Nanobody edits against a colicin E3-like ribonuclease domain

The target is a colicin E3-like ribonuclease domain-containing protein from Actinomycetota, possibly just one domain of it: MPYQSIPENCFIRRLERYFYRGRHIWISNDRRFRYTWDSLHGEVEAYTRRGWHVGVLDCNGRQIGGAVKGRRIDV

The starting nanobody, numbered sequentially along its chain, is: QVQLQESGGGLVEAGGSLRLSCLGSGLYFDLIAMGWFRQAPGKEREFVASINFIGGSTNYADSVKGRFTISRDNAKNTVYLQMSSLKPEDTAVYYCAGKDHLDNLVWGQGTQVTVSS

The predicted pose of the binder on its target:
Amino acid sequence: MPYQSIPENCFIRRLERYFYRGRHIWISNDRRFRYTWDSLHGEVEAYTRRGWHVGVLDCNGRQIGGAVKGRRIDV
Amino acid sequence: QVQLQESGGGLVEAGGSLRLSCLGSGLYFDLIAMGWFRQAPGKEREFVASINFIGGSTNYADSVKGRFTISRDNAKNTVYLQMSSLKPEDTAVYYCAGKDHLDNLVWGQGTQVTVSS
Repeated sequence: MPYQSIPENCFIRRLERYFYRGRHIWISNDRRFRYTWDSLHGEVEAYTRRGWHVGVLDCNGRQIGGAVKGRRIDV
Repeated sequence: QVQLQESGGGLVEAGGSLRLSCLGSGLYFDLIAMGWFRQAPGKEREFVASINFIGGSTNYADSVKGRFTISRDNAKNTVYLQMSSLKPEDTAVYYCAGKDHLDNLVWGQGTQVTVSS
């Protein structure tokens, strides 16, 4: 099953990034949100700064999916 | 506890411009979106514009597209509604609303906009 790399035009490529607990995490410019790259679906997963899932974005930053209740990551 | 305070309403001639502001305080950083709604006398509150903080996208009611612009200033915890080409039918109380990650809504007190012909 092919995994998708982050497209060159994806907005997260322009954001500050750090590595924590086995994953790359991007920080929104207003520092409210954290993003991860879902290479299986080619999507951006968005979390609060405390790590709660709040939605799925496309590479233009448009929300294409809602929060998954109870899903979180370490940030 | 997020608190929202609108300002910038007033009386303006048709064709004029006005900028509304919504200042957030308290747990403002927990909001994932903010928007503007309006309510004319005897009518239901209706959506005007929103800005999604998660990715920065904006959305507008068809009746205001091309005339109104929503924006934010992160340094001031403020969201703006720039209104141009105002019409008498834009007369309403304008409310700022915020949404947190649990889909709870918070409302401001409202600011009156009156457009005279």

Every structure here is a prediction, and all statements about binding are inferred from those models rather than measured.

The first mutant is L31R, in CDR1, where Leu31 makes a backbone hydrogen bond to the target's Arg32. The edit is predicted to destabilize the complex severely, and the starting sequence remains the working design. No reliable binding mode emerges. CDR1 faces the target's Arg32, Arg49 and Arg50, so an added positive charge is probably repelled.

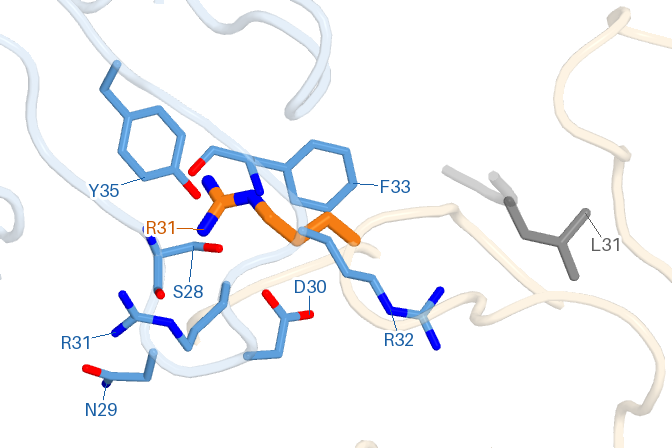
L31R overlaid on the earlier pose near target Arg31, Arg32 and Phe33, with the old side chain gray, the new one orange and target residues blue. These views use one predicted model apiece and draw its polar contacts as dashes; some don't hold up in repeat predictions, and the text doesn't count them.

H101F changes a CDR3 histidine that rests against the target's Thr48 and Trp52. The predicted effect is strongly negative, so His101 stays. The mutant cannot be placed on the target with confidence. Phenylalanine keeps a flat ring but is larger and has no polar nitrogens, and either difference might matter beside Thr48.

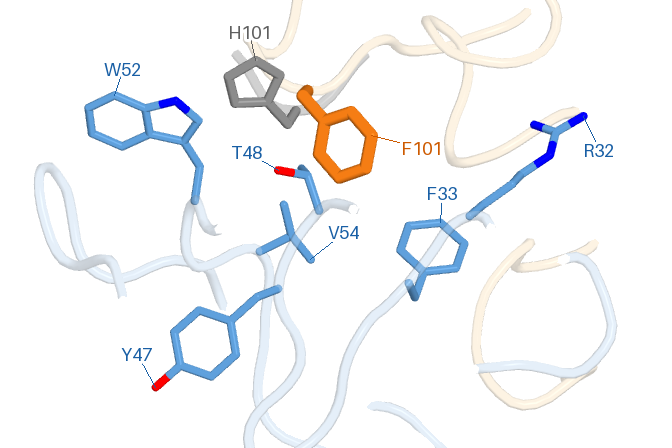
H101F overlaid on the earlier pose, with target Thr48, Trp52 and Val54.

In CDR2, I54L replaces an isoleucine that packs against the target's Phe33, Val54 and Leu57 and forms a backbone hydrogen bond to its Tyr35. This mutant is predicted to stabilize the complex greatly and becomes the working design. Leu54 gives up the hydrogen bond but keeps all three hydrophobic partners and also reaches the target's Ala46, Gly55 and Gln63. Leucine branches one carbon farther from the backbone, which likely lets it settle more fully onto this largely nonpolar strand surface.

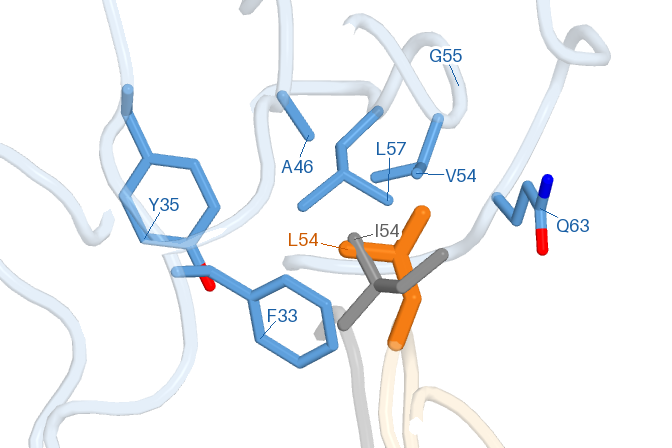
I54L with target Phe33, Tyr35, Ala46, Val54, Gly55, Leu57 and Gln63.

F29Y adds a hydroxyl to a CDR1 ring that lies against the target's Arg32 and Arg49. The predicted effect is neutral, and Phe29 is retained. Tyrosine touches the same two arginines and gains no hydrogen bond. Aromatic faces pair well with arginine side chains, and the ring appears to supply what is useful here.

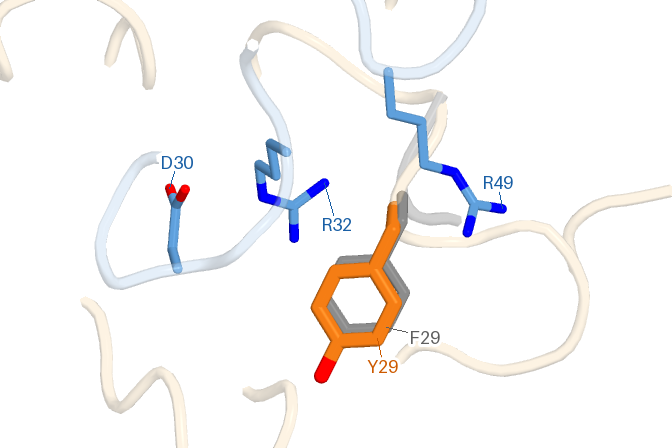
F29Y with target Asp30, Arg32 and Arg49.

Next door, Y28H alters a tyrosine that engages the target's Arg32 through packing and two hydrogen bonds, one involving backbone. The predicted effect is negative, and the edit is dropped. His28 has no consistent partner on the target, and the framework residue Asn74 loses its contact with the target's Asp30. The shorter histidine probably cannot reproduce tyrosine's combination of a broad ring and a distant hydroxyl.

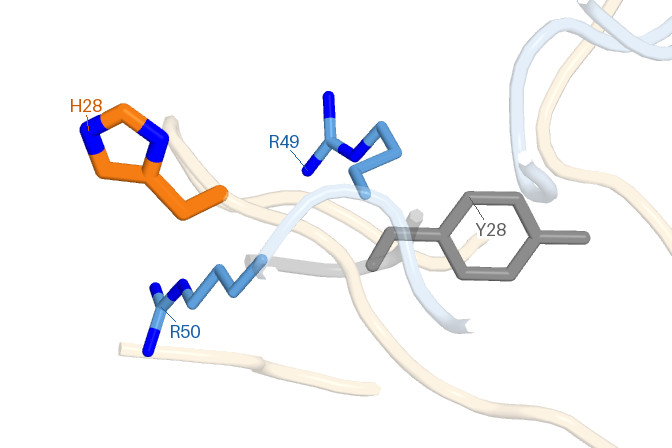
Y28H with the old binder overlaid on the new pose, near target Arg49 and Arg50.

The binder's Asp30, in CDR1, forms salt bridges with the target's loop residues Arg49 and Arg50 and also packs against Arg50. Replacing it in D30W is predicted to destabilize the complex heavily, so the aspartate stays. Trp30 only grazes the target's Arg32, and the binder shifts. Phe29 gains a backbone hydrogen bond to Arg32, but both it and Tyr28 stop packing there, and Tyr28 loses a hydrogen bond. The charge pairing seems to hold the loop in position.

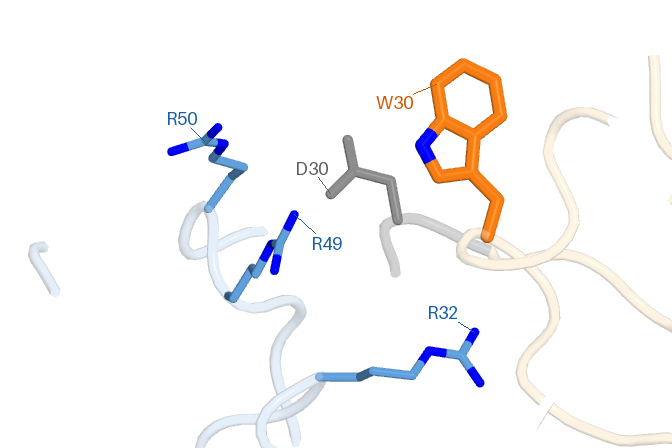
D30W with target Arg32, Arg49 and Arg50.

L31K puts lysine in place of the leucine that contacts the target's Arg32 through a backbone hydrogen bond. Its predicted effect is strongly negative, and it is discarded. As with arginine at this position, the model finds no dependable pose. Two differently shaped cations giving the same result suggests that the problem is positive charge next to an already basic surface.

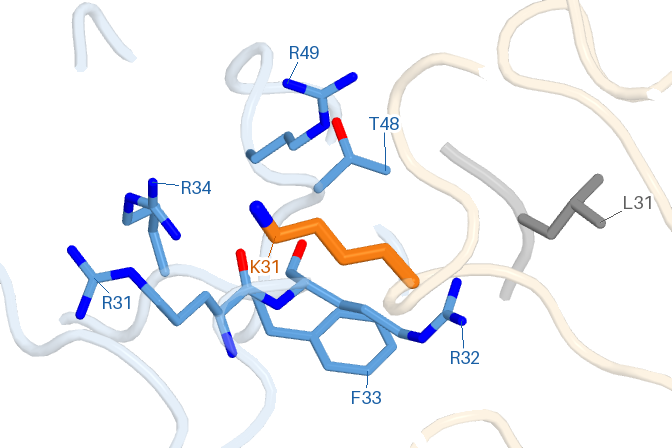
L31K overlaid on the earlier pose, with target Arg31, Arg32, Arg34 and Arg49.

D30L exchanges the binder's partner for target Arg49 and Arg50 for a nonpolar residue of similar shape. A large destabilization of the complex is predicted, leaving the working design unchanged. Leu30 merely brushes the target's Arg32, the pose moves, and Tyr28 loses all its interactions with that arginine. Since leucine is much smaller than tryptophan, the missing carboxylate explains both results better than bulk does.

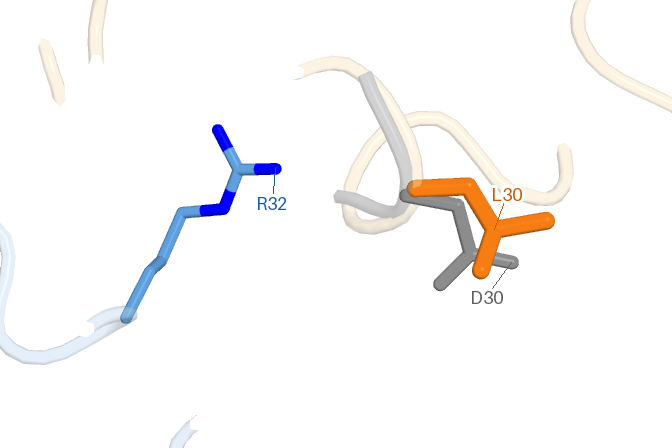
D30L with the old binder overlaid on the new pose, beside target Arg32.

D30E lengthens the same acidic side chain, which bridges the target's Arg49 and Arg50, by one methylene. The predicted effect is negative, though milder than for tryptophan or leucine, and Asp30 is kept. Glu30 still packs and pairs with Arg50 but no longer bridges to Arg49, while Phe29 comes away from the target's Arg32. Charge evidently preserves part of the interaction, but aspartate's shorter reach appears to suit both arginines at once.

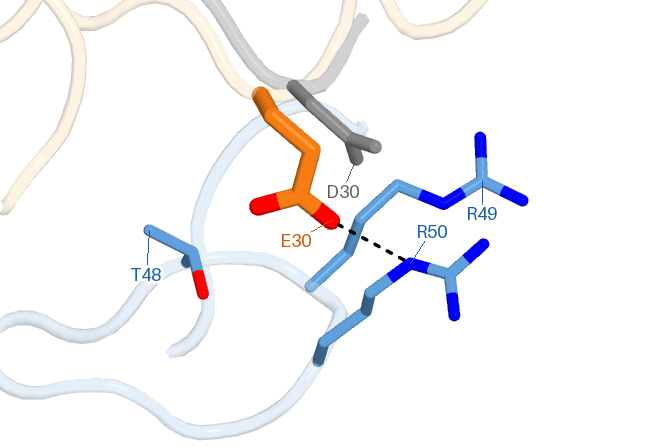
D30E with target Thr48, Arg49 and Arg50.

F53H edits the CDR2 phenylalanine that sits against the target's Arg32 and Phe33. The mutant is predicted to destabilize the complex sharply and is set aside. Its placement on the target is too uncertain to read contacts from. A smaller, more polar ring is plausibly a poor match for a site made of an aromatic residue and the flank of an arginine.

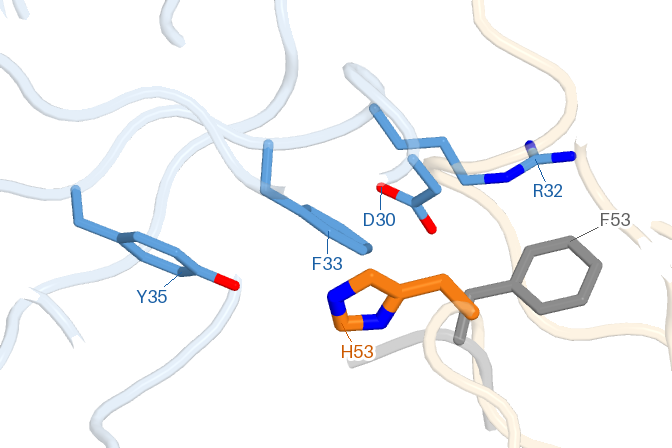
F53H overlaid on the earlier pose, with target Asp30, Arg32, Phe33 and Tyr35.

G55I gives a side chain to the binder's Gly55, a CDR2 residue that only just reaches the target's Gly61. The predicted effect is positive, and the working design now carries I54L/G55I. Ile55 makes light contact with the target's Leu57, Gly61 and Gln63. Meanwhile the binder's Asn52 loses its hydrogen bond to Gln63, and Leu54 lets go of the target's Gly55 and Gln63. These contacts do not clearly account for the gain, although extra nonpolar cover or a stiffer loop could contribute.

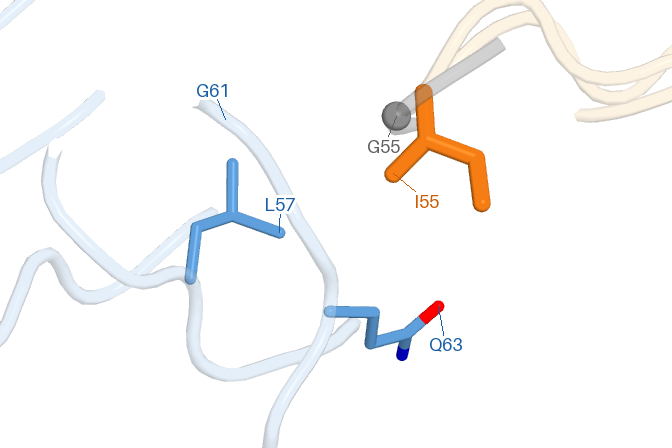
G55I with target Leu57, Gly61 and Gln63.

D30Y offers the target's Arg49 and Arg50 a phenol in place of the carboxylate they pair with. The predicted effect is strongly negative, and the edit is not carried forward. No trustworthy pose is obtained. Tyrosine can hydrogen bond and stack with arginine, but these abilities apparently do not make up for two salt bridges.

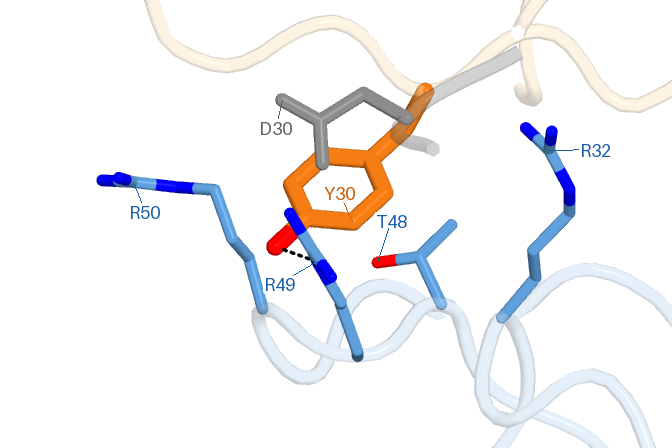
D30Y with target Arg32, Thr48, Arg49 and Arg50.

F29W enlarges the binder ring that leans on the target's Arg32 and Arg49. Predicted stability is essentially unchanged, so phenylalanine remains. Trp29 packs against the same pair and finds no further partner. With three aromatic residues performing alike, this position seems to have room to spare but little to gain from filling it.

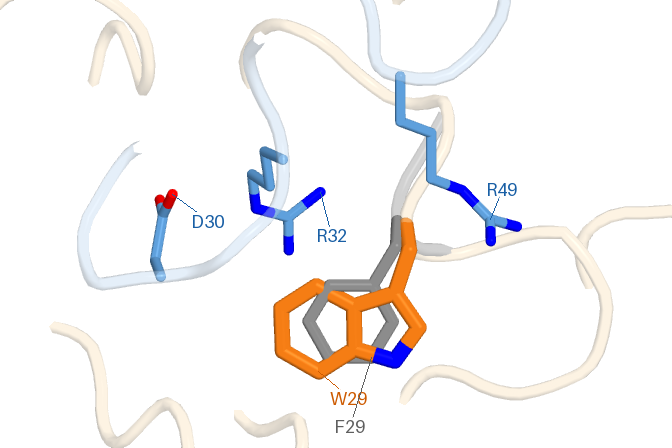
F29W with target Asp30, Arg32 and Arg49.

F53W makes the same substitution in CDR2, at the ring contacting the target's Arg32 and Phe33. It is predicted to destabilize the complex substantially, and Phe53 is retained. Trp53 keeps both contacts, but Tyr28 loses a hydrogen bond to Arg32. That alone hardly explains so large a change, though the bulkier indole may disturb an arginine shared by both loops. Together with the histidine mutant, this suggests a close fit for phenylalanine.

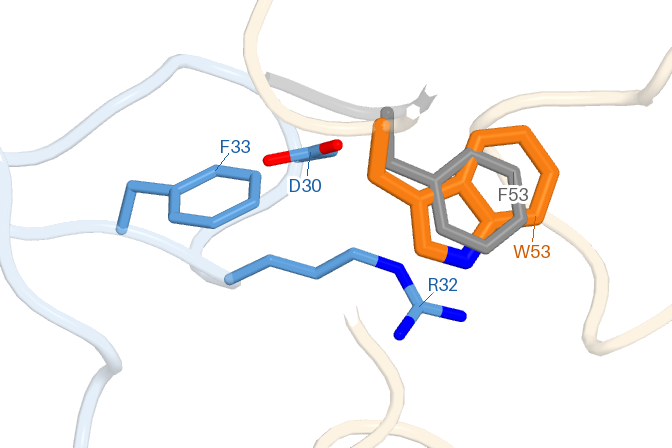
F53W with target Asp30, Arg32 and Phe33.

L54I restores the original residue at binder position 54, now with Ile55 beside it. Leu54 at this stage touches the target's Phe33, Ala46, Val54 and Leu57. The predicted effect is negative, so leucine stays. Ile54 holds only Phe33 and Val54, although Ile55 now packs against the target's Gln63. Leucine is thus favored with either neighbor, probably because its shape covers more of the hydrophobic patch.

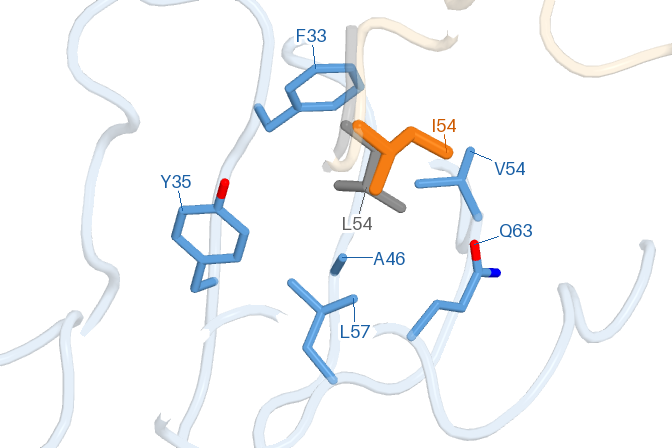
L54I with target Phe33, Ala46, Val54, Leu57 and Gln63.

I55F places an aromatic ring where the binder's Ile55 skims the target's Leu57, Gly61 and Gln63. This edit is predicted to destabilize the complex and is not kept. Phe55 actually packs more firmly against Leu57 and Gln63, and Asn74 regains contact with the target's Asp30. The contacts therefore do not explain the loss. One possibility is that the loop is better served by a compact, beta-branched residue.

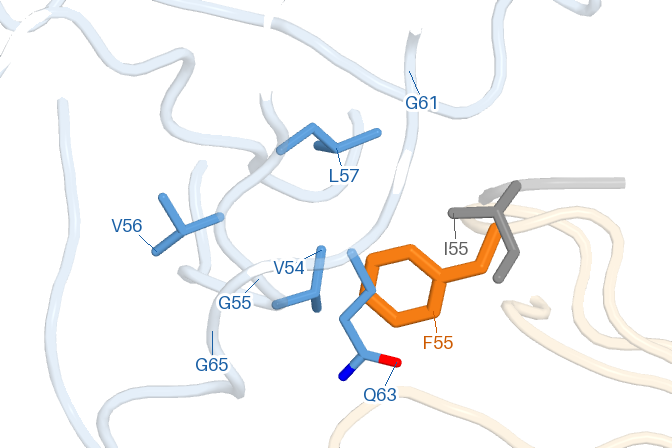
I55F with target Val54, Leu57, Gly61 and Gln63.

With D30F, a phenyl ring replaces the binder's carboxylate between target Arg49 and Arg50. The predicted effect is strongly negative, and Asp30 remains in the working design. Phe30 packs against Arg50, and Phe29 picks up a backbone hydrogen bond to the target's Arg32, but both salt bridges are gone. Every uncharged replacement tested here is far less favorable than aspartate, which points to the negative charge as the main requirement.

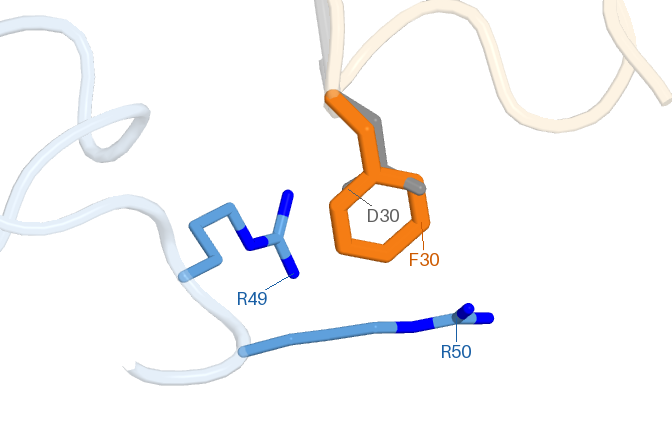
D30F with target Arg49 and Arg50.

L31F swaps the CDR1 leucine, whose one target contact is the backbone hydrogen bond to Arg32, for a larger nonpolar residue. The mutant is predicted to stabilize the complex and becomes the working design. Phe31 keeps that bond, and Asn74 gains a hydrogen bond to the same arginine, while Leu54 loses the target's Ala46 and His101 loses its Thr48. The ring adds no target contact of its own, so the benefit may be indirect, perhaps from supporting the loop without introducing charge.

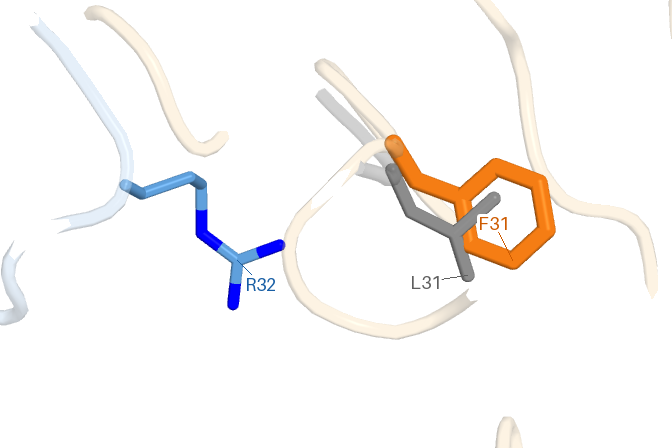
L31F beside target Arg32.

The best design overall is L31F/I54L/G55I. It has a confidently modelled interface and is predicted to form a much more stable complex than the starting nanobody. Its sequence is: QVQLQESGGGLVEAGGSLRLSCLGSGLYFDFIAMGWFRQAPGKEREFVASINFLIGSTNYADSVKGRFTISRDNAKNTVYLQMSSLKPEDTAVYYCAGKDHLDNLVWGQGTQVTVSS

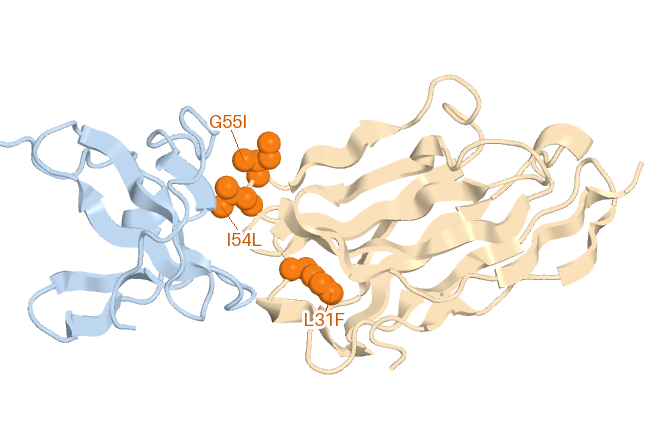
The whole final complex, with the target pale blue, the binder pale orange and the side chains changed by L31F/I54L/G55I as orange spheres.

The predictions favor a binder that meets this target's arginines with one well-placed acid and several aromatic rings. Binder position 30 wants aspartate, pairing with the target's Arg49 and Arg50. The target's Arg32 is the hub, contacted by the binder's Tyr28, Phe29, Phe31, Phe53 and Asn74. Tyrosine is preferred to histidine at 28, any of the three aromatics tested serves at 29, and phenylalanine does best at 31 and 53.

On the target's hydrophobic patch of Phe33, Val54 and Leu57, the models favor leucine at binder position 54, with isoleucine beside it at 55. His101 is worth keeping against the target's Trp52. The binder's Ile32 also packs on target Val54, and its Arg72 forms a salt bridge with target Asp30, but neither position was varied.

The edits to avoid, according to these predictions, are a positive charge at binder position 31, removing or lengthening the acid at 30, histidine or tryptophan at 53, and phenylalanine at 55 or 101.